# Nanobody replacements against Aliarcobacter Rad50

The target was the DNA repair protein Rad50 from Aliarcobacter, in a sequence that may represent just one domain. Its binding site was mostly helical, combining acidic, lysine and hydrophobic side chains.

Target sequence: MITIQMKLKDIIEKIMIPKSKAFLNELDEMIKNHSSSEDDLEAKKDMEYFLEELQTILKAIDNNQINDKEAEEIYEKINFMLEMHENIHLDN

Starting nanobody (VHH): QVQLQESGGGLVQAGGSLRLSCAVSGIDISSVMLYWYRQAPGKQRELVAIIIGQNLKDYADSAKGRFTISRDNTKNTVYLQMDNLKPEDTAVYYCNAQSLLGEYWGQGTQVTVSS

Nothing was measured experimentally; all structures and binding effects are computational predictions. Residues are numbered sequentially along each chain, not by an antibody scheme.

Initially, the nanobody's CDR1 lay against the target's Lys45, Asp46 and Tyr49, CDR2 covered Phe80 and Met84, and CDR3 met the region around Glu53, Ile57 and Lys77. Each round was compared with the parent sequence, meaning the best design up to that point.

## Round 1: Ser30 to Asn and Ser31 to Val

Replacing Ser30 with Asn and Ser31 with Val in CDR1 was predicted to be harmful. Asn30 kept serine's hydrogen bond to the target's Asp46 but no longer rested on Lys45 or Tyr49, while Val31 touched Asp46 as well as Tyr49. The binder's Asp28 lost its salt bridge to Lys45 and its hold on Tyr49, ending up near the target's Glu42 and Asp46. Repulsion between these acids may explain the loss, though neither replacement can be singled out.

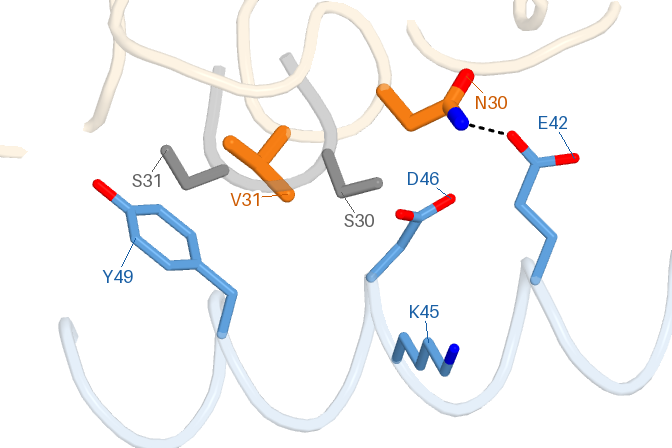
Ser30 to Asn and Ser31 to Val beside the target's Glu42, Lys45, Asp46 and Tyr49, with old side chains gray, new ones orange and target residues blue. Dashes in these pictures mark polar contacts in a single prediction; some don't hold up in repeat predictions, and the text doesn't count them.

## Round 2: Ser31 to Leu

With Leu in place of Ser31, predicted affinity was far lower. The CDR1 serine had sat against the target's Tyr49, but the variant could not be placed reliably on the target. Leucine often suits an aromatic neighbor, so a shortage of room is one possible explanation.

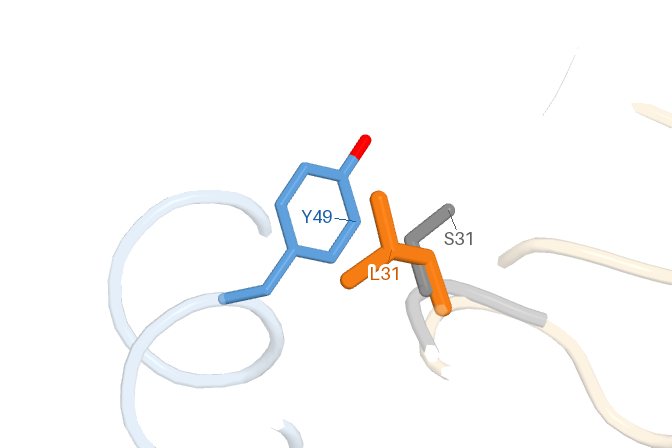
Ser31 to Leu next to the target's Tyr49.

## Round 3: Asp58 to Lys

The CDR2 replacement Asp58 to Lys outperformed the starting design in silico and became the parent sequence. Both side chains lay against the target's Met84, so the contacts did not explain the gain. Exchanging a negative charge for a positive one may have suited this acid-rich target at longer range.

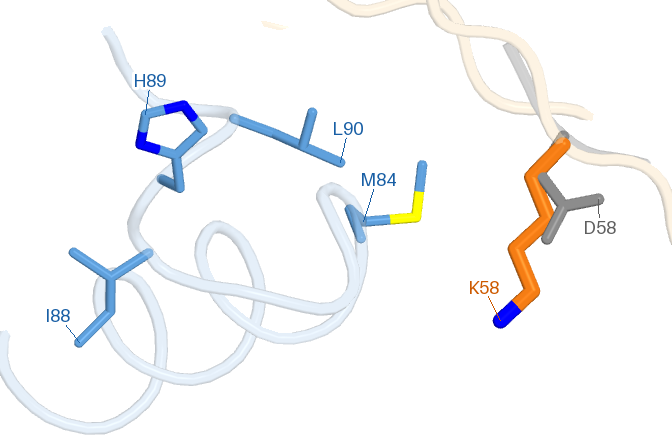
Asp58 to Lys with the target's Met84, Ile88, His89 and Leu90.

## Round 4: Leu56 to Met

Changing Leu56 to Met in CDR2 was predicted to be harmless, with no clear benefit, and Leu stayed. Leucine had touched the target's Met84 and His85; methionine kept both and reached Ile88. The patch apparently accepted either of these similarly sized hydrophobic side chains.

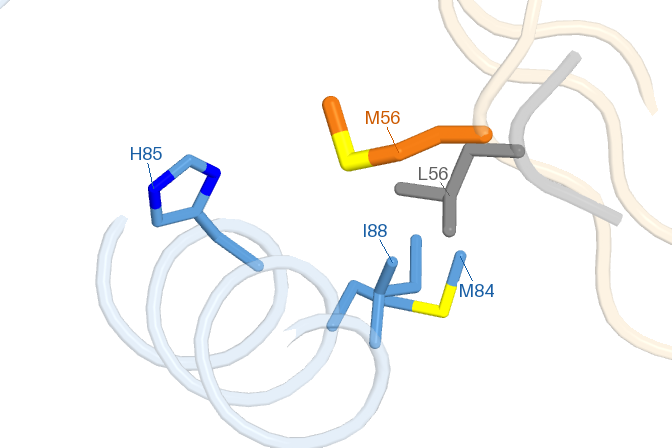
Leu56 to Met near the target's Met84, His85 and Ile88.

## Round 5: Tyr35 to Leu and Ile50 to Tyr

The variant combining Tyr35 to Leu in CDR1 with Ile50 to Tyr in CDR2 was predicted to bind much worse. Both original residues had leaned on the target's Phe80. Leu35 made no stable contact, and Tyr50 retained only isoleucine's other partner, Met84. The binder's Leu100 also lost its backbone hydrogen bond to the target's Lys77. Despite new contacts elsewhere, uncovering the Phe80 ring probably cost useful hydrophobic burial.

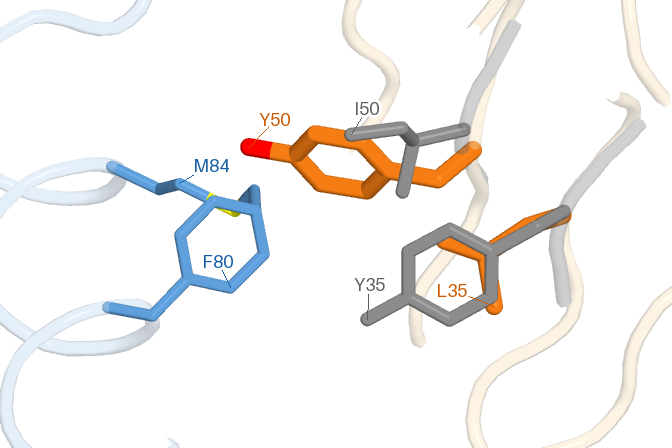
Ile50 to Tyr and Tyr35 to Leu with the target's Phe80 and Met84.

## Round 6: Ile52 to Phe and Leu101 to Phe

Together, Ile52 to Phe in CDR2 and Leu101 to Phe in CDR3 underperformed badly in silico. Ile52 had rested on the target's Met84, while Leu101 had touched Ile57 and hydrogen-bonded to Glu53 through its backbone. No dependable pose emerged for the variant. Either rigid ring might have been too bulky.

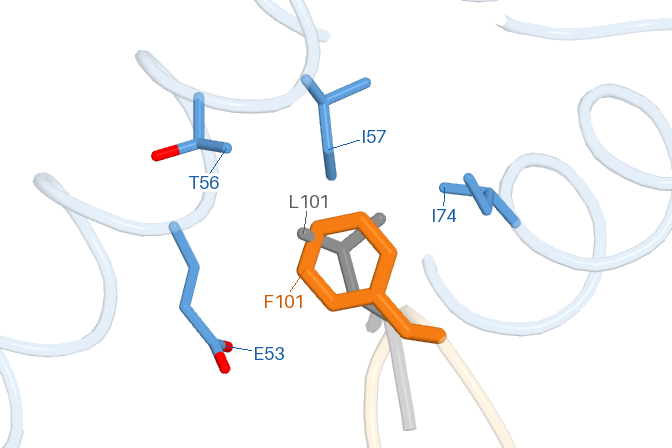
Leu101 to Phe among the target's Glu53, Thr56, Ile57 and Ile74.

## Round 7: Leu101 to Arg

Predicted affinity was higher after Leu101 to Arg, which joined Lys58 in the parent sequence. Like leucine, this CDR3 arginine touched the target's Ile57 and made a backbone hydrogen bond to Glu53. It also reached Ile66 and formed a salt bridge with Glu70. Arginine can lay its hydrocarbon stem over nonpolar residues while presenting a charge beyond them, which plausibly helped in this parent sequence.

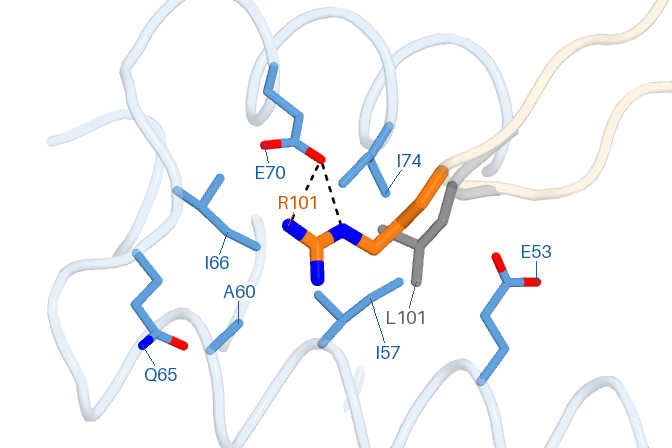
Leu101 to Arg with the target's Glu53, Ile57, Ile66, Glu70 and neighboring residues.

## Round 8: Gly53 to Phe and Ser99 to Thr

Pairing Gly53 to Phe in CDR2 with Ser99 to Thr in CDR3 was predicted to be very harmful. Gly53 had only grazed the target's Asp46, and Ser99 had hydrogen-bonded to Glu53 and, through its backbone, to Lys77. The variant's placement was too uncertain to read contacts from. Both replacements added bulk, so crowding was plausible.

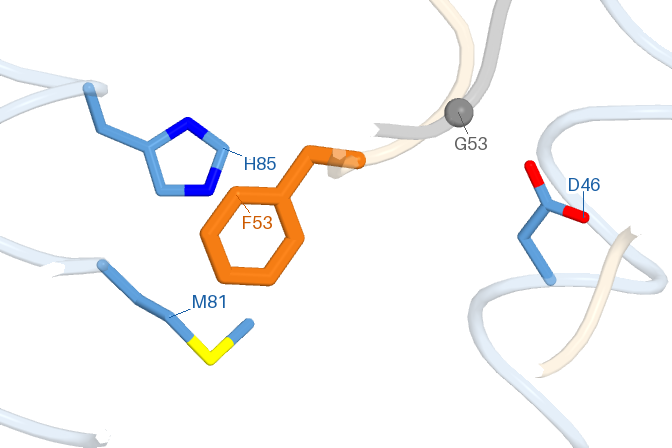
Gly53 to Phe, with the variant laid onto the earlier design's pose, near the target's Asp46, Met81 and His85.

## Round 9: Leu56 to Arg and Arg101 to Leu

A design carrying Leu56 to Arg and Arg101 to Leu was predicted to bind worse. In CDR2, Arg56 gave up leucine's contacts with the target's Met84 and Ile88 and merely brushed His85, suggesting a poor match between a charged group and a largely nonpolar patch. In CDR3, Leu101 kept the target's Glu53 and Ile57 but lost Ile66 and the Glu70 salt bridge. This round could not separate the two effects.

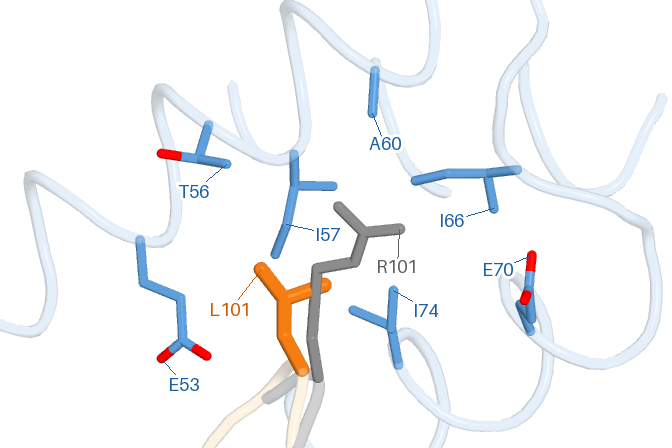
Arg101 to Leu with the target's Glu53, Ile57, Ile66, Glu70 and their neighbors.

## Round 10: Gly53 to Ile

Gly53 to Ile fell far below the parent sequence in predicted affinity. Where the CDR2 glycine had skimmed the target's Asp46, isoleucine pressed against Phe50 and Met81. Although that looked like a good hydrophobic match, the binder's Ser99 and Arg101 both lost their hydrogen bonds to the target's Glu53. The added side chain may have shifted the nanobody at the expense of CDR3.

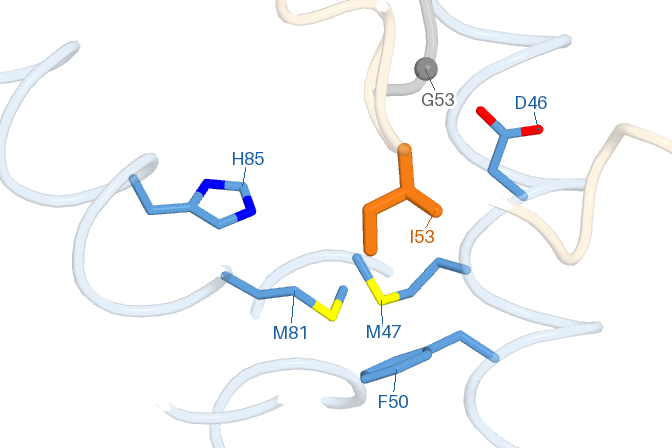
Gly53 to Ile among the target's Asp46, Met47, Phe50, Met81 and His85.

## Round 11: Ser99 to Thr

On its own, Ser99 to Thr underperformed in silico. This CDR3 position kept its backbone hydrogen bond to the target's Lys77 but lost the bond to Glu53. Threonine also carries a hydroxyl, so its extra methyl group, branching close to the backbone, may have fitted awkwardly in the loop.

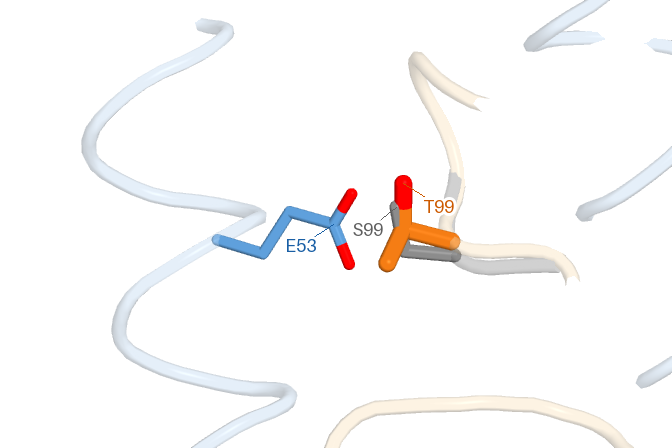
Ser99 to Thr beside the target's Glu53.

## Round 12: Ser30 to Thr

Replacing Ser30 with Thr was predicted to be strongly harmful. The CDR1 threonine still touched the target's Lys45 and Asp46, but lacked serine's hydrogen bond to Asp46 and its contact with Tyr49. The binder's Asp28 also let go of Tyr49, as in round 1, and framework Asn73 left the target's Glu42. A single methyl group seemed to unsettle this whole edge of the interface.

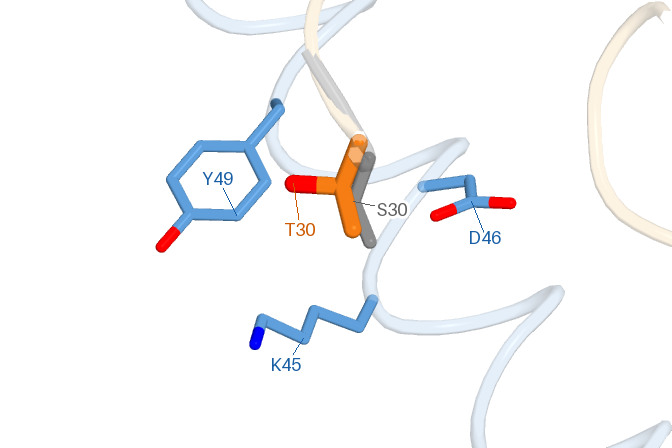
Ser30 to Thr with the target's Lys45, Asp46 and Tyr49.

## Round 13: Gly53 to Met and Ser99 to Thr

With Gly53 to Met and Ser99 to Thr combined, the nanobody was predicted to bind far worse. No trustworthy complex was obtained to compare with Gly53's light contact on the target's Asp46 or Ser99's bonds to Glu53 and Lys77. Thr99 alone had cost less, suggesting that even a flexible side chain at binder position 53 added to the damage.

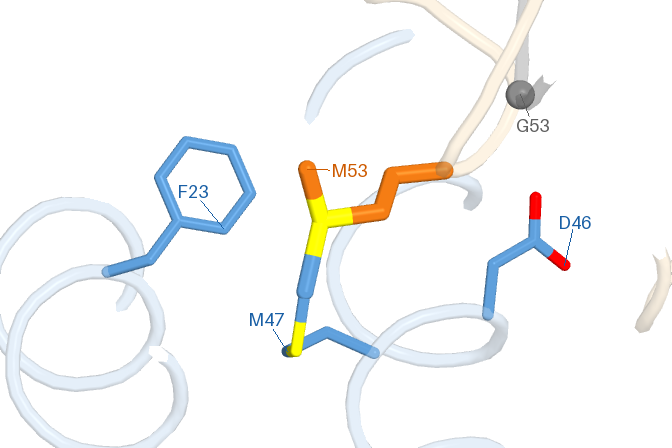
Gly53 to Met near the target's Phe23, Asp46 and Met47.

## Round 14: Ser30 to His and Ile50 to Val

Ser30 to His in CDR1, together with Ile50 to Val in CDR2, was predicted to be helpful, and both entered the parent sequence. His30 preserved serine's contacts with the target's Lys45, Asp46 and Tyr49, while its longer polar side chain hydrogen-bonded to Glu42 instead of Asp46. Val50, though smaller than isoleucine, still covered the target's Phe80 and Met84. The binder's Met33 gained contact with Lys77 and its Ile52 with Met81, while Leu100 left the target's Ile78. The fit may have improved overall, but the credit belonged to the pair.

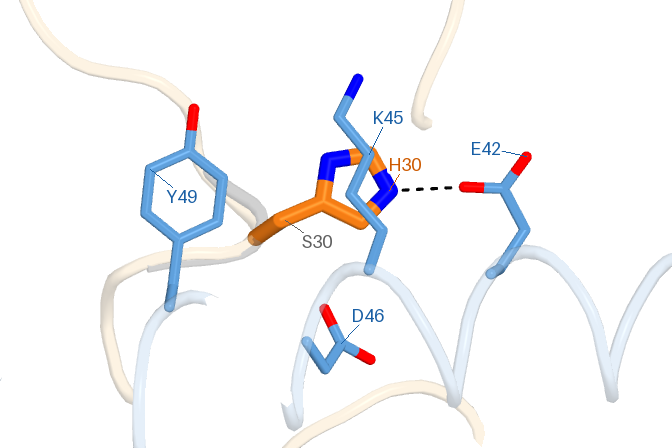
Ser30 to His beside the target's Glu42, Lys45, Asp46 and Tyr49.

## Round 15: Ile52 to Leu and Ser99 to Gln

Predicted affinity was essentially unchanged by Ile52 to Leu with Ser99 to Gln, and neither was retained. In CDR2, Leu52 kept the target's Met81 but lost Met84. In CDR3, Gln99 kept the backbone bond to Lys77 but lost the bond to Glu53. New contacts, from the binder's Met33 to Phe80 and its Arg101 to Ile74, may have compensated. The missing Glu53 bond therefore might not fully explain the earlier Thr99 penalty.

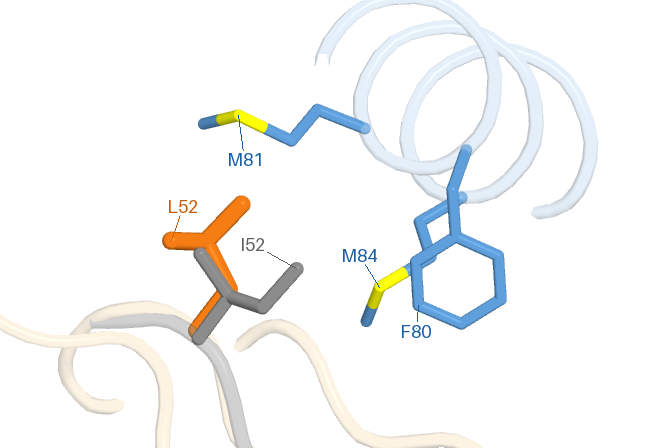
Ile52 to Leu with the target's Phe80, Met81 and Met84.

## Round 16: Arg101 to Leu

Arg101 to Leu alone performed about as well as the parent sequence in silico, so Arg remained. Leucine again lost the target's Ile66 and Glu70 while keeping Ile57 and the backbone bond to Glu53, and the binder's Leu100 regained Ile78. Arginine's advantage thus seemed to depend on the surrounding sequence. The result also cast suspicion on Arg56 in round 9, although that parent sequence differed.

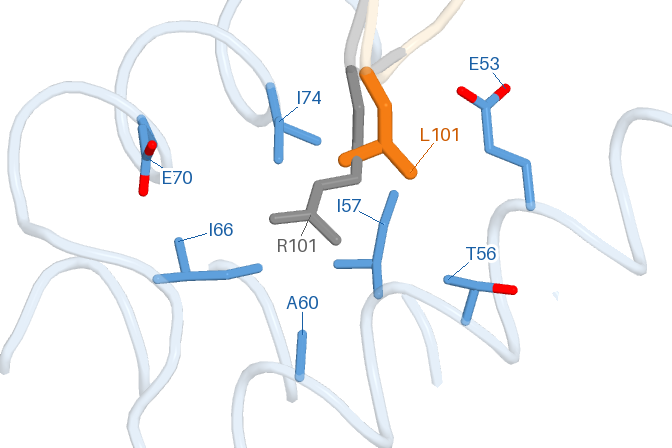
Arg101 to Leu among the target's Glu53, Thr56, Ile57, Ala60, Ile66, Glu70 and Ile74.

## Round 17: Gly53 to Ala

Gly53 to Ala gave lower predicted affinity. Alanine made fuller contact than glycine with the target's Asp46, and the neighboring binder Gln54 gained contacts with Asp39, Glu42 and Asp46. However, the binder's Asp28 lost its salt bridge to the target's Lys45, and Met33 left Lys77. Even a methyl group appeared to disturb the fit, perhaps because CDR2 needed glycine's compactness or backbone freedom.

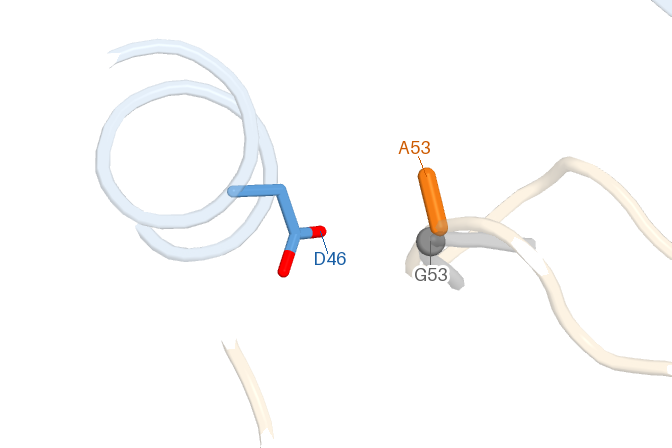
Gly53 to Ala next to the target's Asp46.

## Round 18: Leu56 to Tyr

The replacement Leu56 to Tyr was predicted to bind worse and was not kept. Leucine had spanned the target's Met84, His85 and Ile88, whereas tyrosine touched only Ile88. Its flat, rigid ring probably followed this surface less well than leucine or methionine.

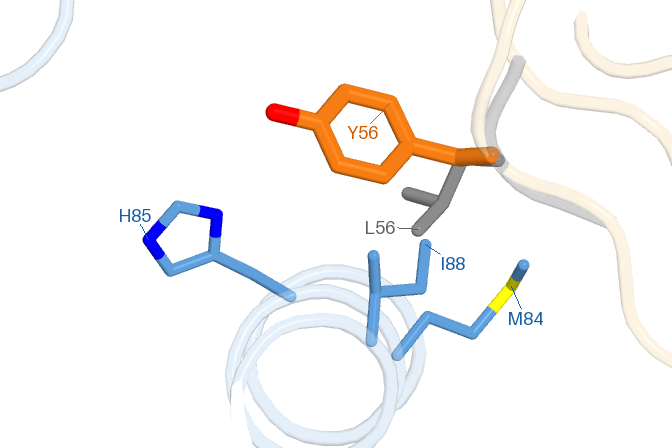
Leu56 to Tyr with the target's Met84, His85 and Ile88.

## The resulting design

The best design was the one from round 14, carrying Ser30 to His, Ile50 to Val, Asp58 to Lys and Leu101 to Arg. It was predicted to bind far better than the starting nanobody, and its interface was modelled with confidence.

Final sequence: QVQLQESGGGLVQAGGSLRLSCAVSGIDIHSVMLYWYRQAPGKQRELVAVIIGQNLKKYADSAKGRFTISRDNTKNTVYLQMDNLKPEDTAVYYCNAQSLRGEYWGQGTQVTVSS

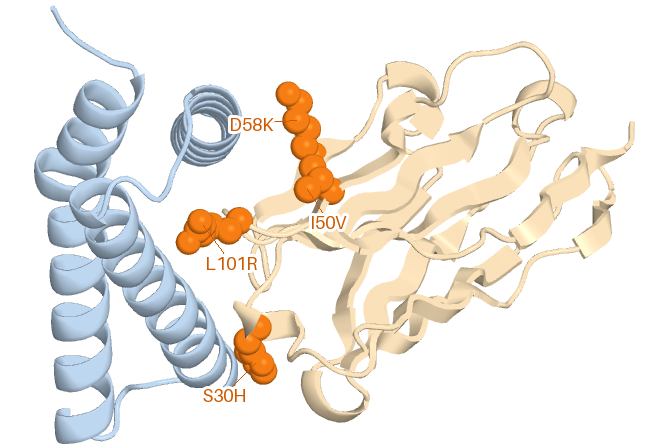
The whole final complex, with the target pale blue, the binder pale orange and side chains that differ from the start as orange spheres.

## What this target wants from a binder

Around the target's Glu42, Lys45, Asp46 and Tyr49, the predictions favored a polar network: binder Asp28 holding Lys45 and Tyr49, His30 and Asn73 bonding to Glu42, framework Arg71 pairing with Asp46, and a small Ser31.

Over the target's Met81 to Ile88 stretch and Phe80, they favored moderate aliphatic side chains at binder positions 50, 52 and 56, supported by Met33 and Tyr35. Nearby, Lys was preferred to Asp at position 58.

In CDR3, the binder's Leu100 sat among the target's Phe50, Leu54, Ile57 and Ile74, with backbone hydrogen bonds tying the loop to Glu53 and Lys77. Leu100 was never varied, so its importance is inferred from contacts. Ser suited position 99, and position 101 accepted Leu or Arg, the latter reaching the target's Glu70.

The predictions argued against every side chain tried in place of the binder's Gly53, and against Thr at 30 or 99, Leu at 31 and Tyr at 56. Aromatics at 50, 52 and 101 and Arg at 56 were also suspect, though tested only in pairs. Overall, they favored replacements that preserved the existing fit across all three loops, since new contacts often came at the cost of established ones.